# Nanobody substitutions against a START-like domain protein

The target is a START-like domain-containing protein from Flavobacteriaceae.

Target sequence: MYILSKIIFHTTNQMNEKIKYELEFPIHASPSLLYQYISTPSGLSEWYADNVNSRGELFKFIWDGAEEQAKLLTKKSGERIKFRWIDDEDEPYYFEIRIQVDEITKDVSIMITDFAEEDEVEESKMLWENQISDLKQVLGSA

Starting nanobody, numbered sequentially along the chain: QVQLVESGGGLVQPGRSLRLSCAASGYTISLYPMAWYRQAPGKQRELVASITRRGSTNYADSVKGRFTISRDNGKNTVYLQMNSLKPEDTAVYYCNVPQLNYWGQGTQVTVSS

The two are predicted to dock like this:
Amino acid sequence: MYILSKIIFHTTNQMNEKIKYELEFPIHASPSLLYQYISTPSGLSEWYADNVNSRGELFKFIWDGAEEQAKLLTKKSGERIKFRWIDDEDEPYYFEIRIQVDEITKDVSIMITDFAEEDEVEESKMLWENQISDLKQVLGSA
Amino acid sequence: QVQLVESGGGLVQPGRSLRLSCAASGYTISLYPMAWYRQAPGKQRELVASITRRGSTNYADSVKGRFTISRDNGKNTVYLQMNSLKPEDTAVYYCNVPQLNYWGQGTQVTVSS
Repeated sequence: MYILSKIIFHTTNQMNEKIKYELEFPIHASPSLLYQYISTPSGLSEWYADNVNSRGELFKFIWDGAEEQAKLLTKKSGERIKFRWIDDEDEPYYFEIRIQVDEITKDVSIMITDFAEEDEVEESKMLWENQISDLKQVLGSA
Repeated sequence: QVQLVESGGGLVQPGRSLRLSCAASGYTISLYPMAWYRQAPGKQRELVASITRRGSTNYADSVKGRFTISRDNGKNTVYLQMNSLKPEDTAVYYCNVPQLNYWGQGTQVTVSS
């Protein structure tokens, strides 16, 4: 019994252990405009999801009527916003969208910090690339 | 090439059950919320059930308590268990990846005596 329990625990790969990764996306936009797009329900609705609603710290991200909910963890005006999916509430995982301005060149970038299982990191990065491409298109037409 | 293939539809009597499957290929379902929609003749397509990446679920009021959406990420498959079927549930059922706008071809469910 004990040996079987130990073996089962040892051989049960925990699918919910995620690793942190970061991405940088150069972007042509003023930091103040960019902050509006990353930090408000209306801004996020232009590129991240079909519709975004919030009440207090609770954000609902909606794609074609299907929703995922996240809790706003922190934000720093003009700089960054950090969320945790409700499904990860008891876990240390989050995602963060941060505006970075190079001190020398003044080039603006979006920095993404996120978590994914090791075998899903590359597809997760491609999803971010597609979403940021949508943001760039919206900013180009604005 | 991304594909979604629905199966498990058919003709059943009221009060019976069906289980629909949606097998995905060309992408990893664990990264996305998944959804089932249905479209009855002459009506607009409606959301039936959705499931988040971690398994939280939402249902249309008309199916709550009767239908259960689930996912098996290891099989890259989403399911819809439909219990206590009513004639009003007659429709083509589609699975979908809402974030990517990927749709299957649909499977017909007909509930009649």

The structures here are computed, so every effect on binding is a prediction rather than a measurement.

## 1. Variant P98N

P98N, in CDR3, renders the binder far more potent in predicted binding. Pro98 rests against the target's Trp63 and Ala66. Asn98 keeps the Trp63 contact and hydrogen-bonds to the target's Asp50 and Asp64, which proline's side chain cannot do. The binder also shifts, moving its Pro33 from target Glu68 to Trp63, so the benefit may extend beyond the new bonds. This variant becomes the current lead.

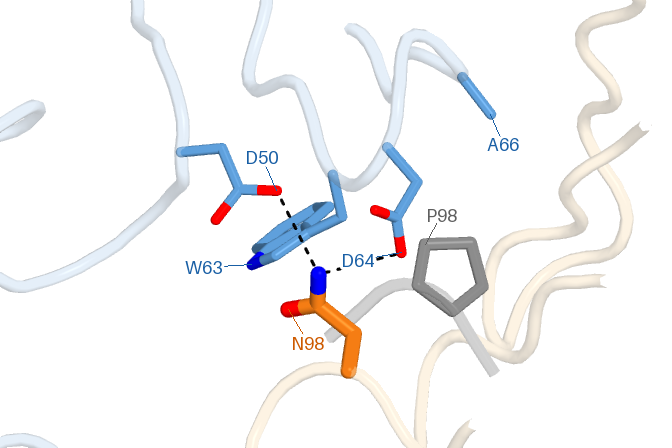
P98N, with the old side chain in gray, the new one in orange, and target Asp50, Trp63, Asp64 and Ala66 in blue. The close-ups each come from a single predicted structure, whose polar contacts are dashed; the description keeps to bonds found in a majority of the models.

## 2. Variant T28S, L31A, R54H

Combining T28S, L31A and R54H gives much lower predicted affinity than the current lead. In CDR1, Ser28 gains a backbone hydrogen bond to target Glu123, but Ala31 gives up leucine's packing against target Glu120 and Glu123. In CDR2, His54 still hydrogen-bonds to target Glu68 but lacks arginine's salt bridge to it. Either loss could matter, as could an accompanying change in pose.

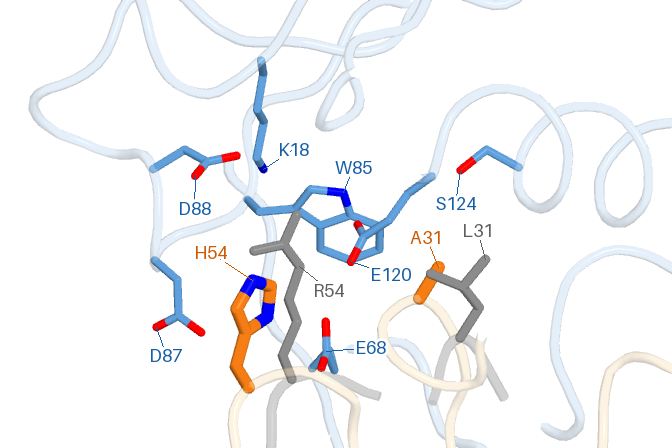
R54H and L31A beside target Lys18, Glu68, Trp85, Asp87, Glu120 and Ser124.

## 3. Variant I29V, P33L, N98A

With I29V, P33L and N98A in place, the binder is predicted to outperform the current lead by a wide margin. In CDR1, Pro33 meets only the target's Trp63, whereas Leu33 also covers Ala66 and Glu67. Ala98 retains target Trp63 but drops asparagine's hydrogen bonds, and position 29 has no lasting contact before or after.

As the binder resettles, its framework Tyr37 hydrogen-bonds to the backbone of target Trp63 and Asp64. The Asn98 bonds appear dispensable in this arrangement. All three substitutions carry forward.

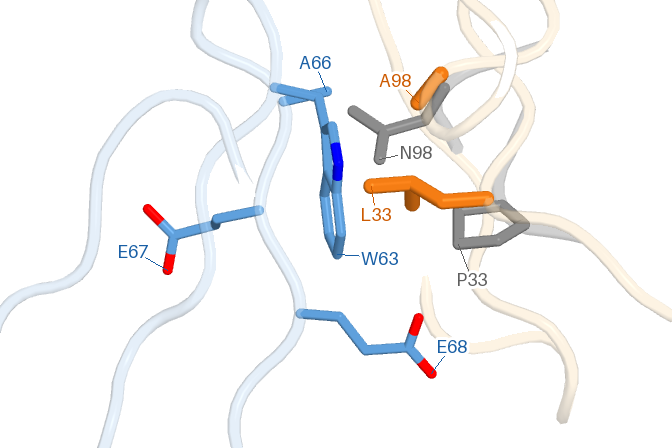
P33L and N98A near target Trp63, Ala66, Glu67 and Glu68, with the old binder overlaid on the new pose.

## 4. Variant L33F

L33F makes the binder far less potent than the current lead in modelled binding. Leu33 fits against target Trp63, Ala66 and Glu67, but the Phe33 variant cannot be placed reliably on the target. Both side chains are hydrophobic, so the rigid ring may simply be too bulky here.

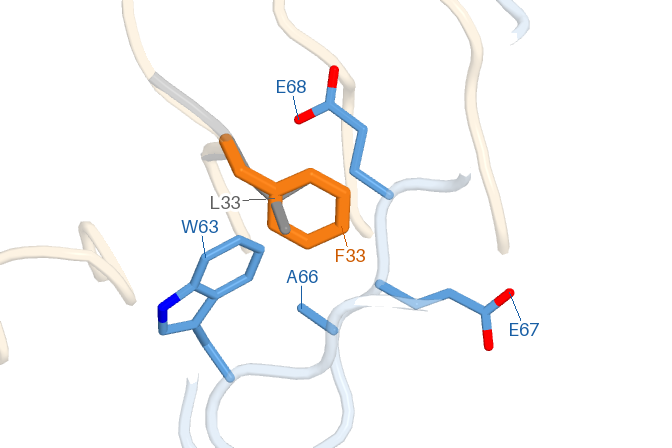
L33F overlaid on the earlier design's pose, beside target Trp63, Ala66, Glu67 and Glu68.

## 5. Variant L33P

The L33P reversion has lower predicted affinity than the current lead. Proline keeps target Trp63 but loses Ala66 and Glu67. The pose moves, and binder Tyr37 gives up its bonds to the target backbone, although binder Ser50 gains one at Asp64. Because Val29 and Ala98 remain, this isolates a contribution from Leu33, probably through its longer reach across the target's strands.

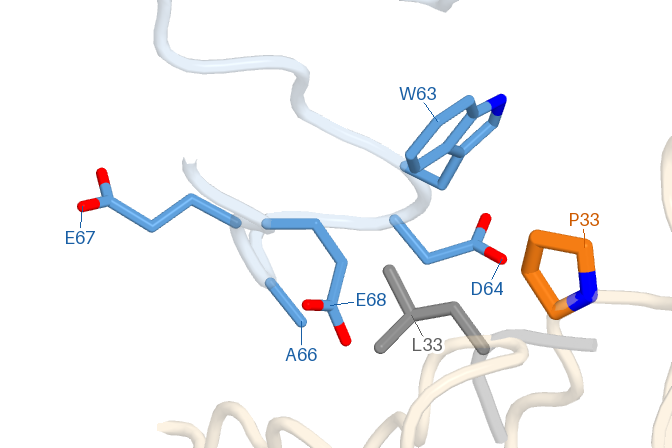
L33P with target Trp63, Asp64, Ala66, Glu67 and Glu68.

## 6. Variant T28I, L31F, S56L

With T28I, L31F and S56L, the binder falls far short of the current lead in predicted binding. Phe31 extends leucine's packing along the target helix to Ser124 and Leu127. However, Ile28 loses threonine's hydrogen bonds to target Glu123, and Leu56 in CDR2 loses serine's bond to target Asp87. Replacing hydroxyls with hydrocarbon beside these carboxylates plausibly costs more than the packing returns.

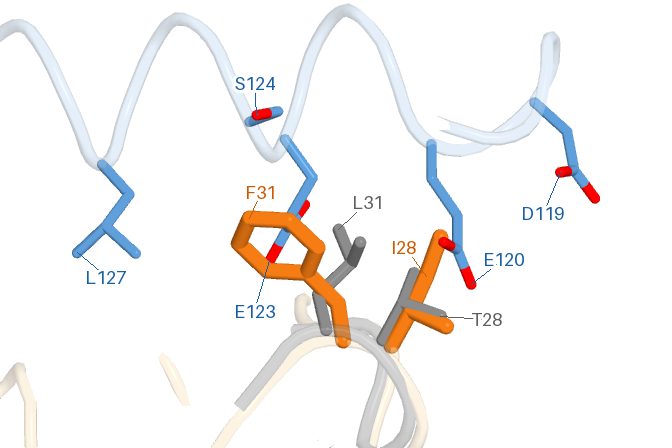
L31F and T28I alongside target Asp119, Glu120, Glu123, Ser124 and Leu127.

## 7. Variant L33R, T52S, Q99S

L33R, T52S and Q99S are predicted to leave binding much weaker than the current lead's. Of leucine's target partners, Arg33 retains only Trp63. Ser52 in CDR2 bonds to target Glu68 instead of Asp87, and Ser99 in CDR3 loses glutamine's contact with Trp63. The pose shifts too. Thinner packing around target Trp63 is a possible cause, though the substitutions cannot be judged separately.

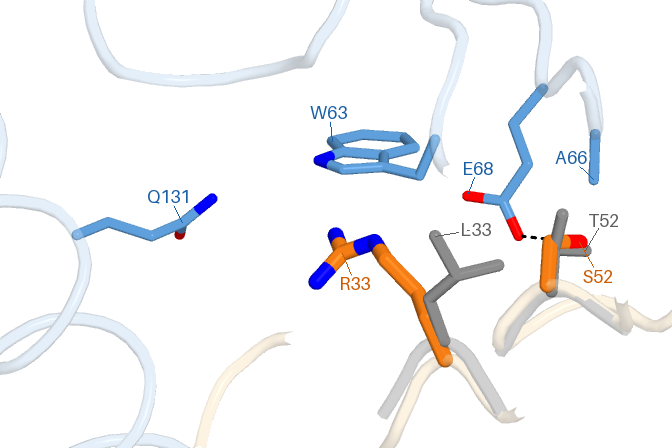
L33R and T52S near target Trp63, Ala66, Glu68 and Gln131, with the old binder overlaid on the new pose.

## 8. Variant S30A, Y32H, R54W

The variant carrying S30A, Y32H and R54W has lower computed affinity than the current lead. In CDR1, Ala30 loses serine's hydrogen bond to target Glu120, while His32 keeps a bond to target Glu123 without tyrosine's packing on Glu123 and Leu127. Trp54 lies against target Trp85, Asp87 and Asp88, but trades arginine's salt bridge to Asp88 for a hydrogen bond. Its broad surface apparently does not offset the combined losses.

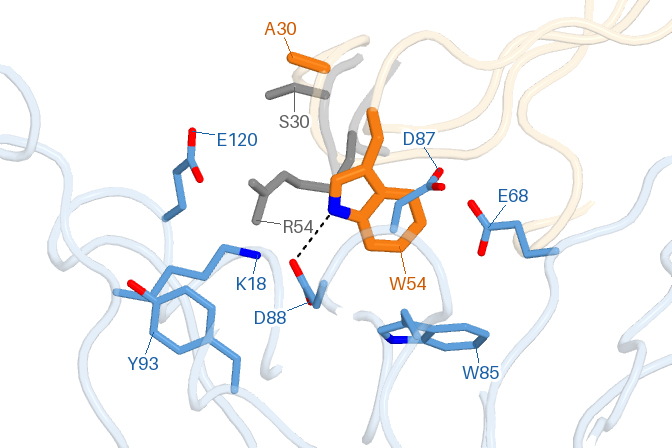
R54W and S30A with target residues including Trp85, Asp87, Asp88 and Glu120.

## 9. Variant S30Y, L31R, T52I

With S30Y, L31R and T52I in place, the binder is expected to greatly underperform the current lead. In the lead, Ser30 and Thr52 hydrogen-bond to target Glu120 and Asp87 respectively, and Leu31 lies on the target helix. The variant yields no dependable binding geometry, so disruption of those contacts is only an inference.

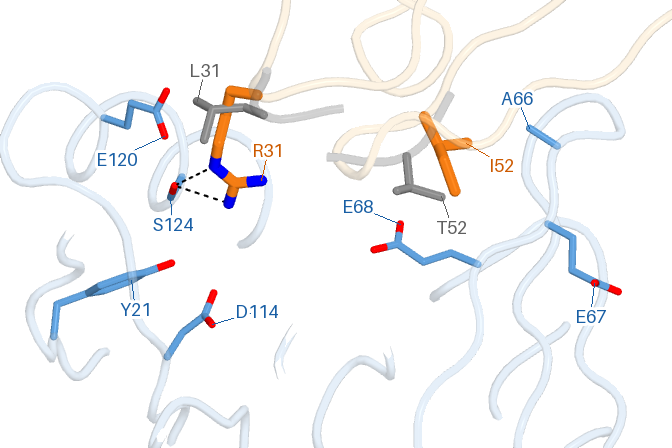
L31R and T52I with target residues including Ala66, Glu67, Glu68, Glu120 and Ser124.

## 10. Variant L33P, T52K, Q99P

L33P, T52K and Q99P render the binder far less potent than the current lead in predicted binding. They replace Leu33 and Gln99, both touching target Trp63, and Thr52, which engages target Glu68 and Asp87. The resulting pose is too uncertain to interpret. L33P is unfavorable alone, and the other substitutions may compound its effect.

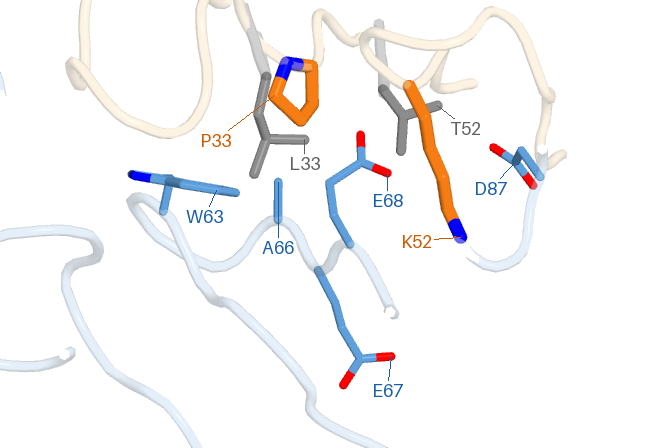
L33P and T52K beside target Trp63, Ala66, Glu67, Glu68 and Asp87.

## 11. Variant T52Y

Variant T52Y has much lower predicted affinity than the current lead. Thr52 tucks against target Glu68 while bonding to Asp87, and with tyrosine no convincing complex emerges. Tyrosine also has a hydroxyl, but holds it beyond a large ring, suggesting that size and reach matter here.

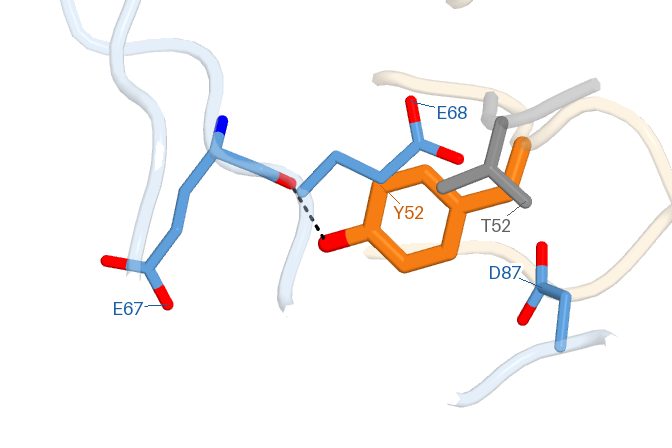
T52Y near target Glu67, Glu68 and Asp87.

## 12. Variant Y27I, N58R, L100M

With Y27I, N58R and L100M, the binder outperforms the current lead in modelled binding. Asn58 in CDR2 has no stable partner, whereas the longer, positive Arg58 forms a salt bridge with target Glu67. In CDR3, flexible Met100 settles against target Leu127 and Asn130, which leucine only grazes. Position 27 just brushes target Glu123 either way. The new contacts are likely contributors, though neither is tested alone, and all three substitutions join the current lead.

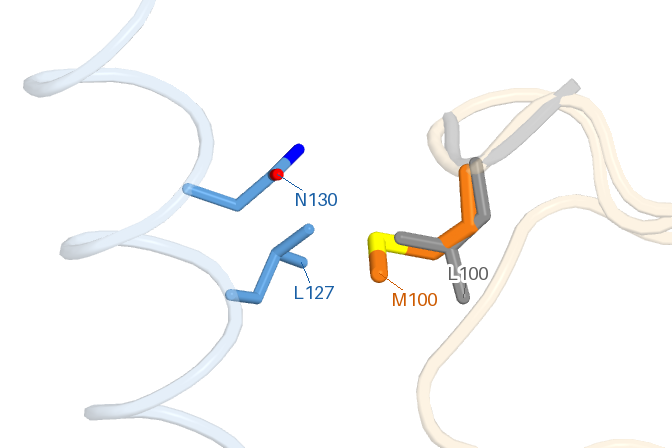
L100M beside target Leu127 and Asn130.

## 13. Variant L31S, R58N, Q99S

L31S, R58N and Q99S make predicted binding far weaker than the current lead's. Each shortens a contacting side chain: Leu31 meets target Glu120 and Glu123, Arg58 pairs with target Glu67, and Gln99 touches target Trp63. The variant has no trustworthy pose, perhaps because it loses support at several places at once.

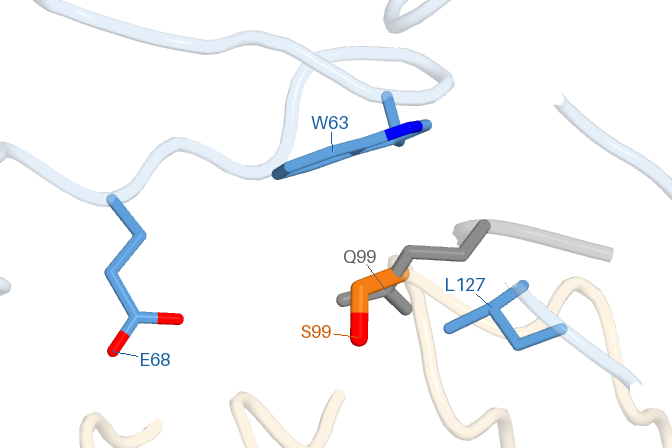
Q99S with target Trp63, Glu68 and Leu127.

## 14. Variant L31R

L31R alone gives much lower computed affinity than the current lead. Arg31 forms a salt bridge with target Glu120 and a hydrogen bond to Ser124, but loses leucine's packing on Glu123. Glutamate has a nonpolar stem as well as a charged tip, and covering those stems may matter more here than pairing charges.

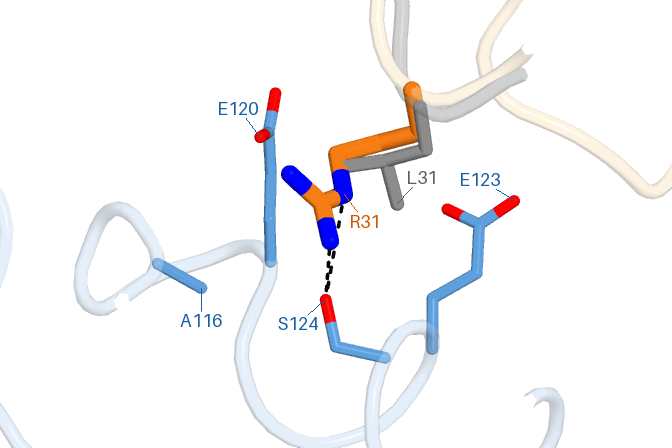
L31R alongside target Ala116, Glu120, Glu123 and Ser124.

## 15. Variant Y32W, L33I, S56R

With Y32W, L33I and S56R in place, the binder is predicted to trail the current lead badly. Trp32 preserves tyrosine's contacts, and Arg56 turns serine's hydrogen bond with target Asp87 into a salt bridge. Ile33 keeps target Trp63 but exchanges Ala66 and Glu67 for Glu68. Binder Ala98 and Met100 also lose target Trp63 and Asn130 respectively. Isoleucine branches closer to the backbone than leucine and may fit less well, though its effect is not isolated.

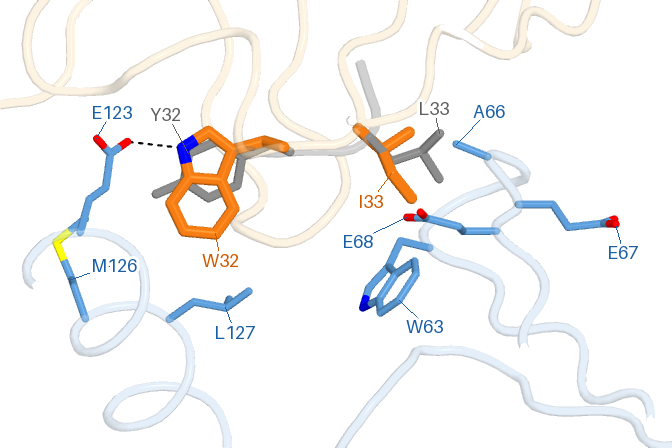
L33I and Y32W with target Trp63, Ala66, Glu67, Glu68, Glu123, Met126 and Leu127.

## 16. Variant G26R

G26R leaves the binder about as potent as the current lead in predicted binding. Glycine and arginine at this CDR1 position both only skim target Glu123, so the added charge seems to find no useful partner. The substitution is not kept.

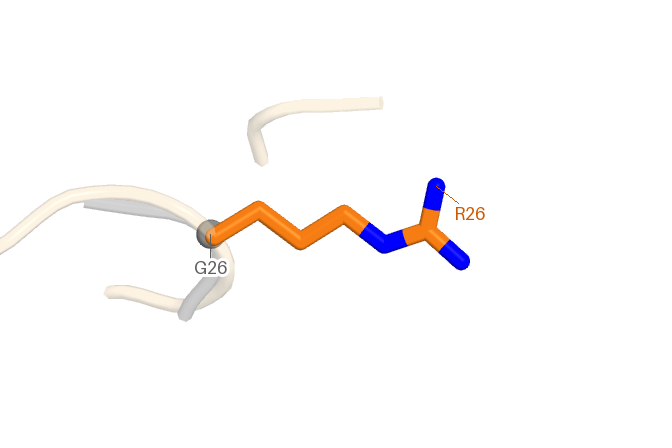
G26R, with no target residue close enough to be drawn.

## What this target wants from a binder

The best design is variant 12, with far better predicted binding than the start and a confidently modelled interface. It carries Y27I, I29V, P33L, N58R, P98A and L100M.

Final sequence: QVQLVESGGGLVQPGRSLRLSCAASGITVSLYLMAWYRQAPGKQRELVASITRRGSTRYADSVKGRFTISRDNGKNTVYLQMNSLKPEDTAVYYCNVAQMNYWGQGTQVTVSS

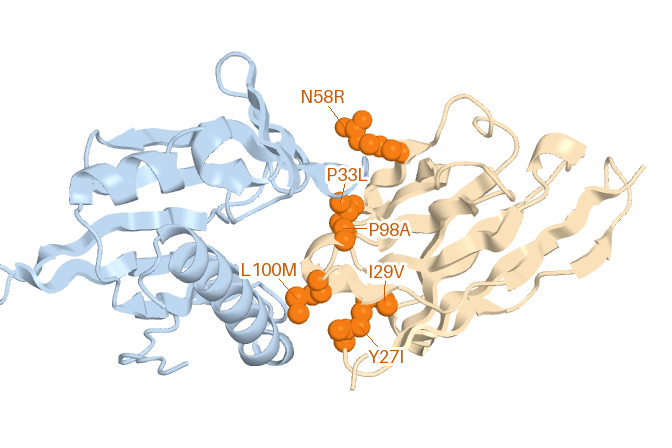
The final complex, with the target in pale blue, the binder in pale orange and side chains that differ from the start as orange spheres.

Around target Trp63, Ala66 and Glu67, the predictions favor leucine at binder position 33 over proline or phenylalanine. Binder Ala98 and Gln99 add packing on Trp63, while framework Tyr37, Arg45 and Leu47 hold the target's Asp64–Gly65 loop.

Along the target helix, they favor a mix of hydroxyls and hydrophobic side chains. Binder Thr28, Ser30 and Tyr32 hydrogen-bond to target Glu120 or Glu123, binder Leu31 covers both glutamates, and binder Met100 reaches target Leu127 and Asn130.

In CDR2, the favored design places the small hydroxyl residues Thr52 and Ser56 beside target Asp87. Its arginines supply salt bridges: Arg53 to target Glu68, Arg54 to Asp88 and Glu91, and Arg58 to Glu67. Support for most of these choices comes from combined substitutions or modelled contacts alone.

The clearest warnings from the predictions are against aromatic bulk at binder positions 33 and 52, and against arginine at 31. Even on this acidic surface, positive charge appears useful only where it reaches a carboxylate without sacrificing close packing.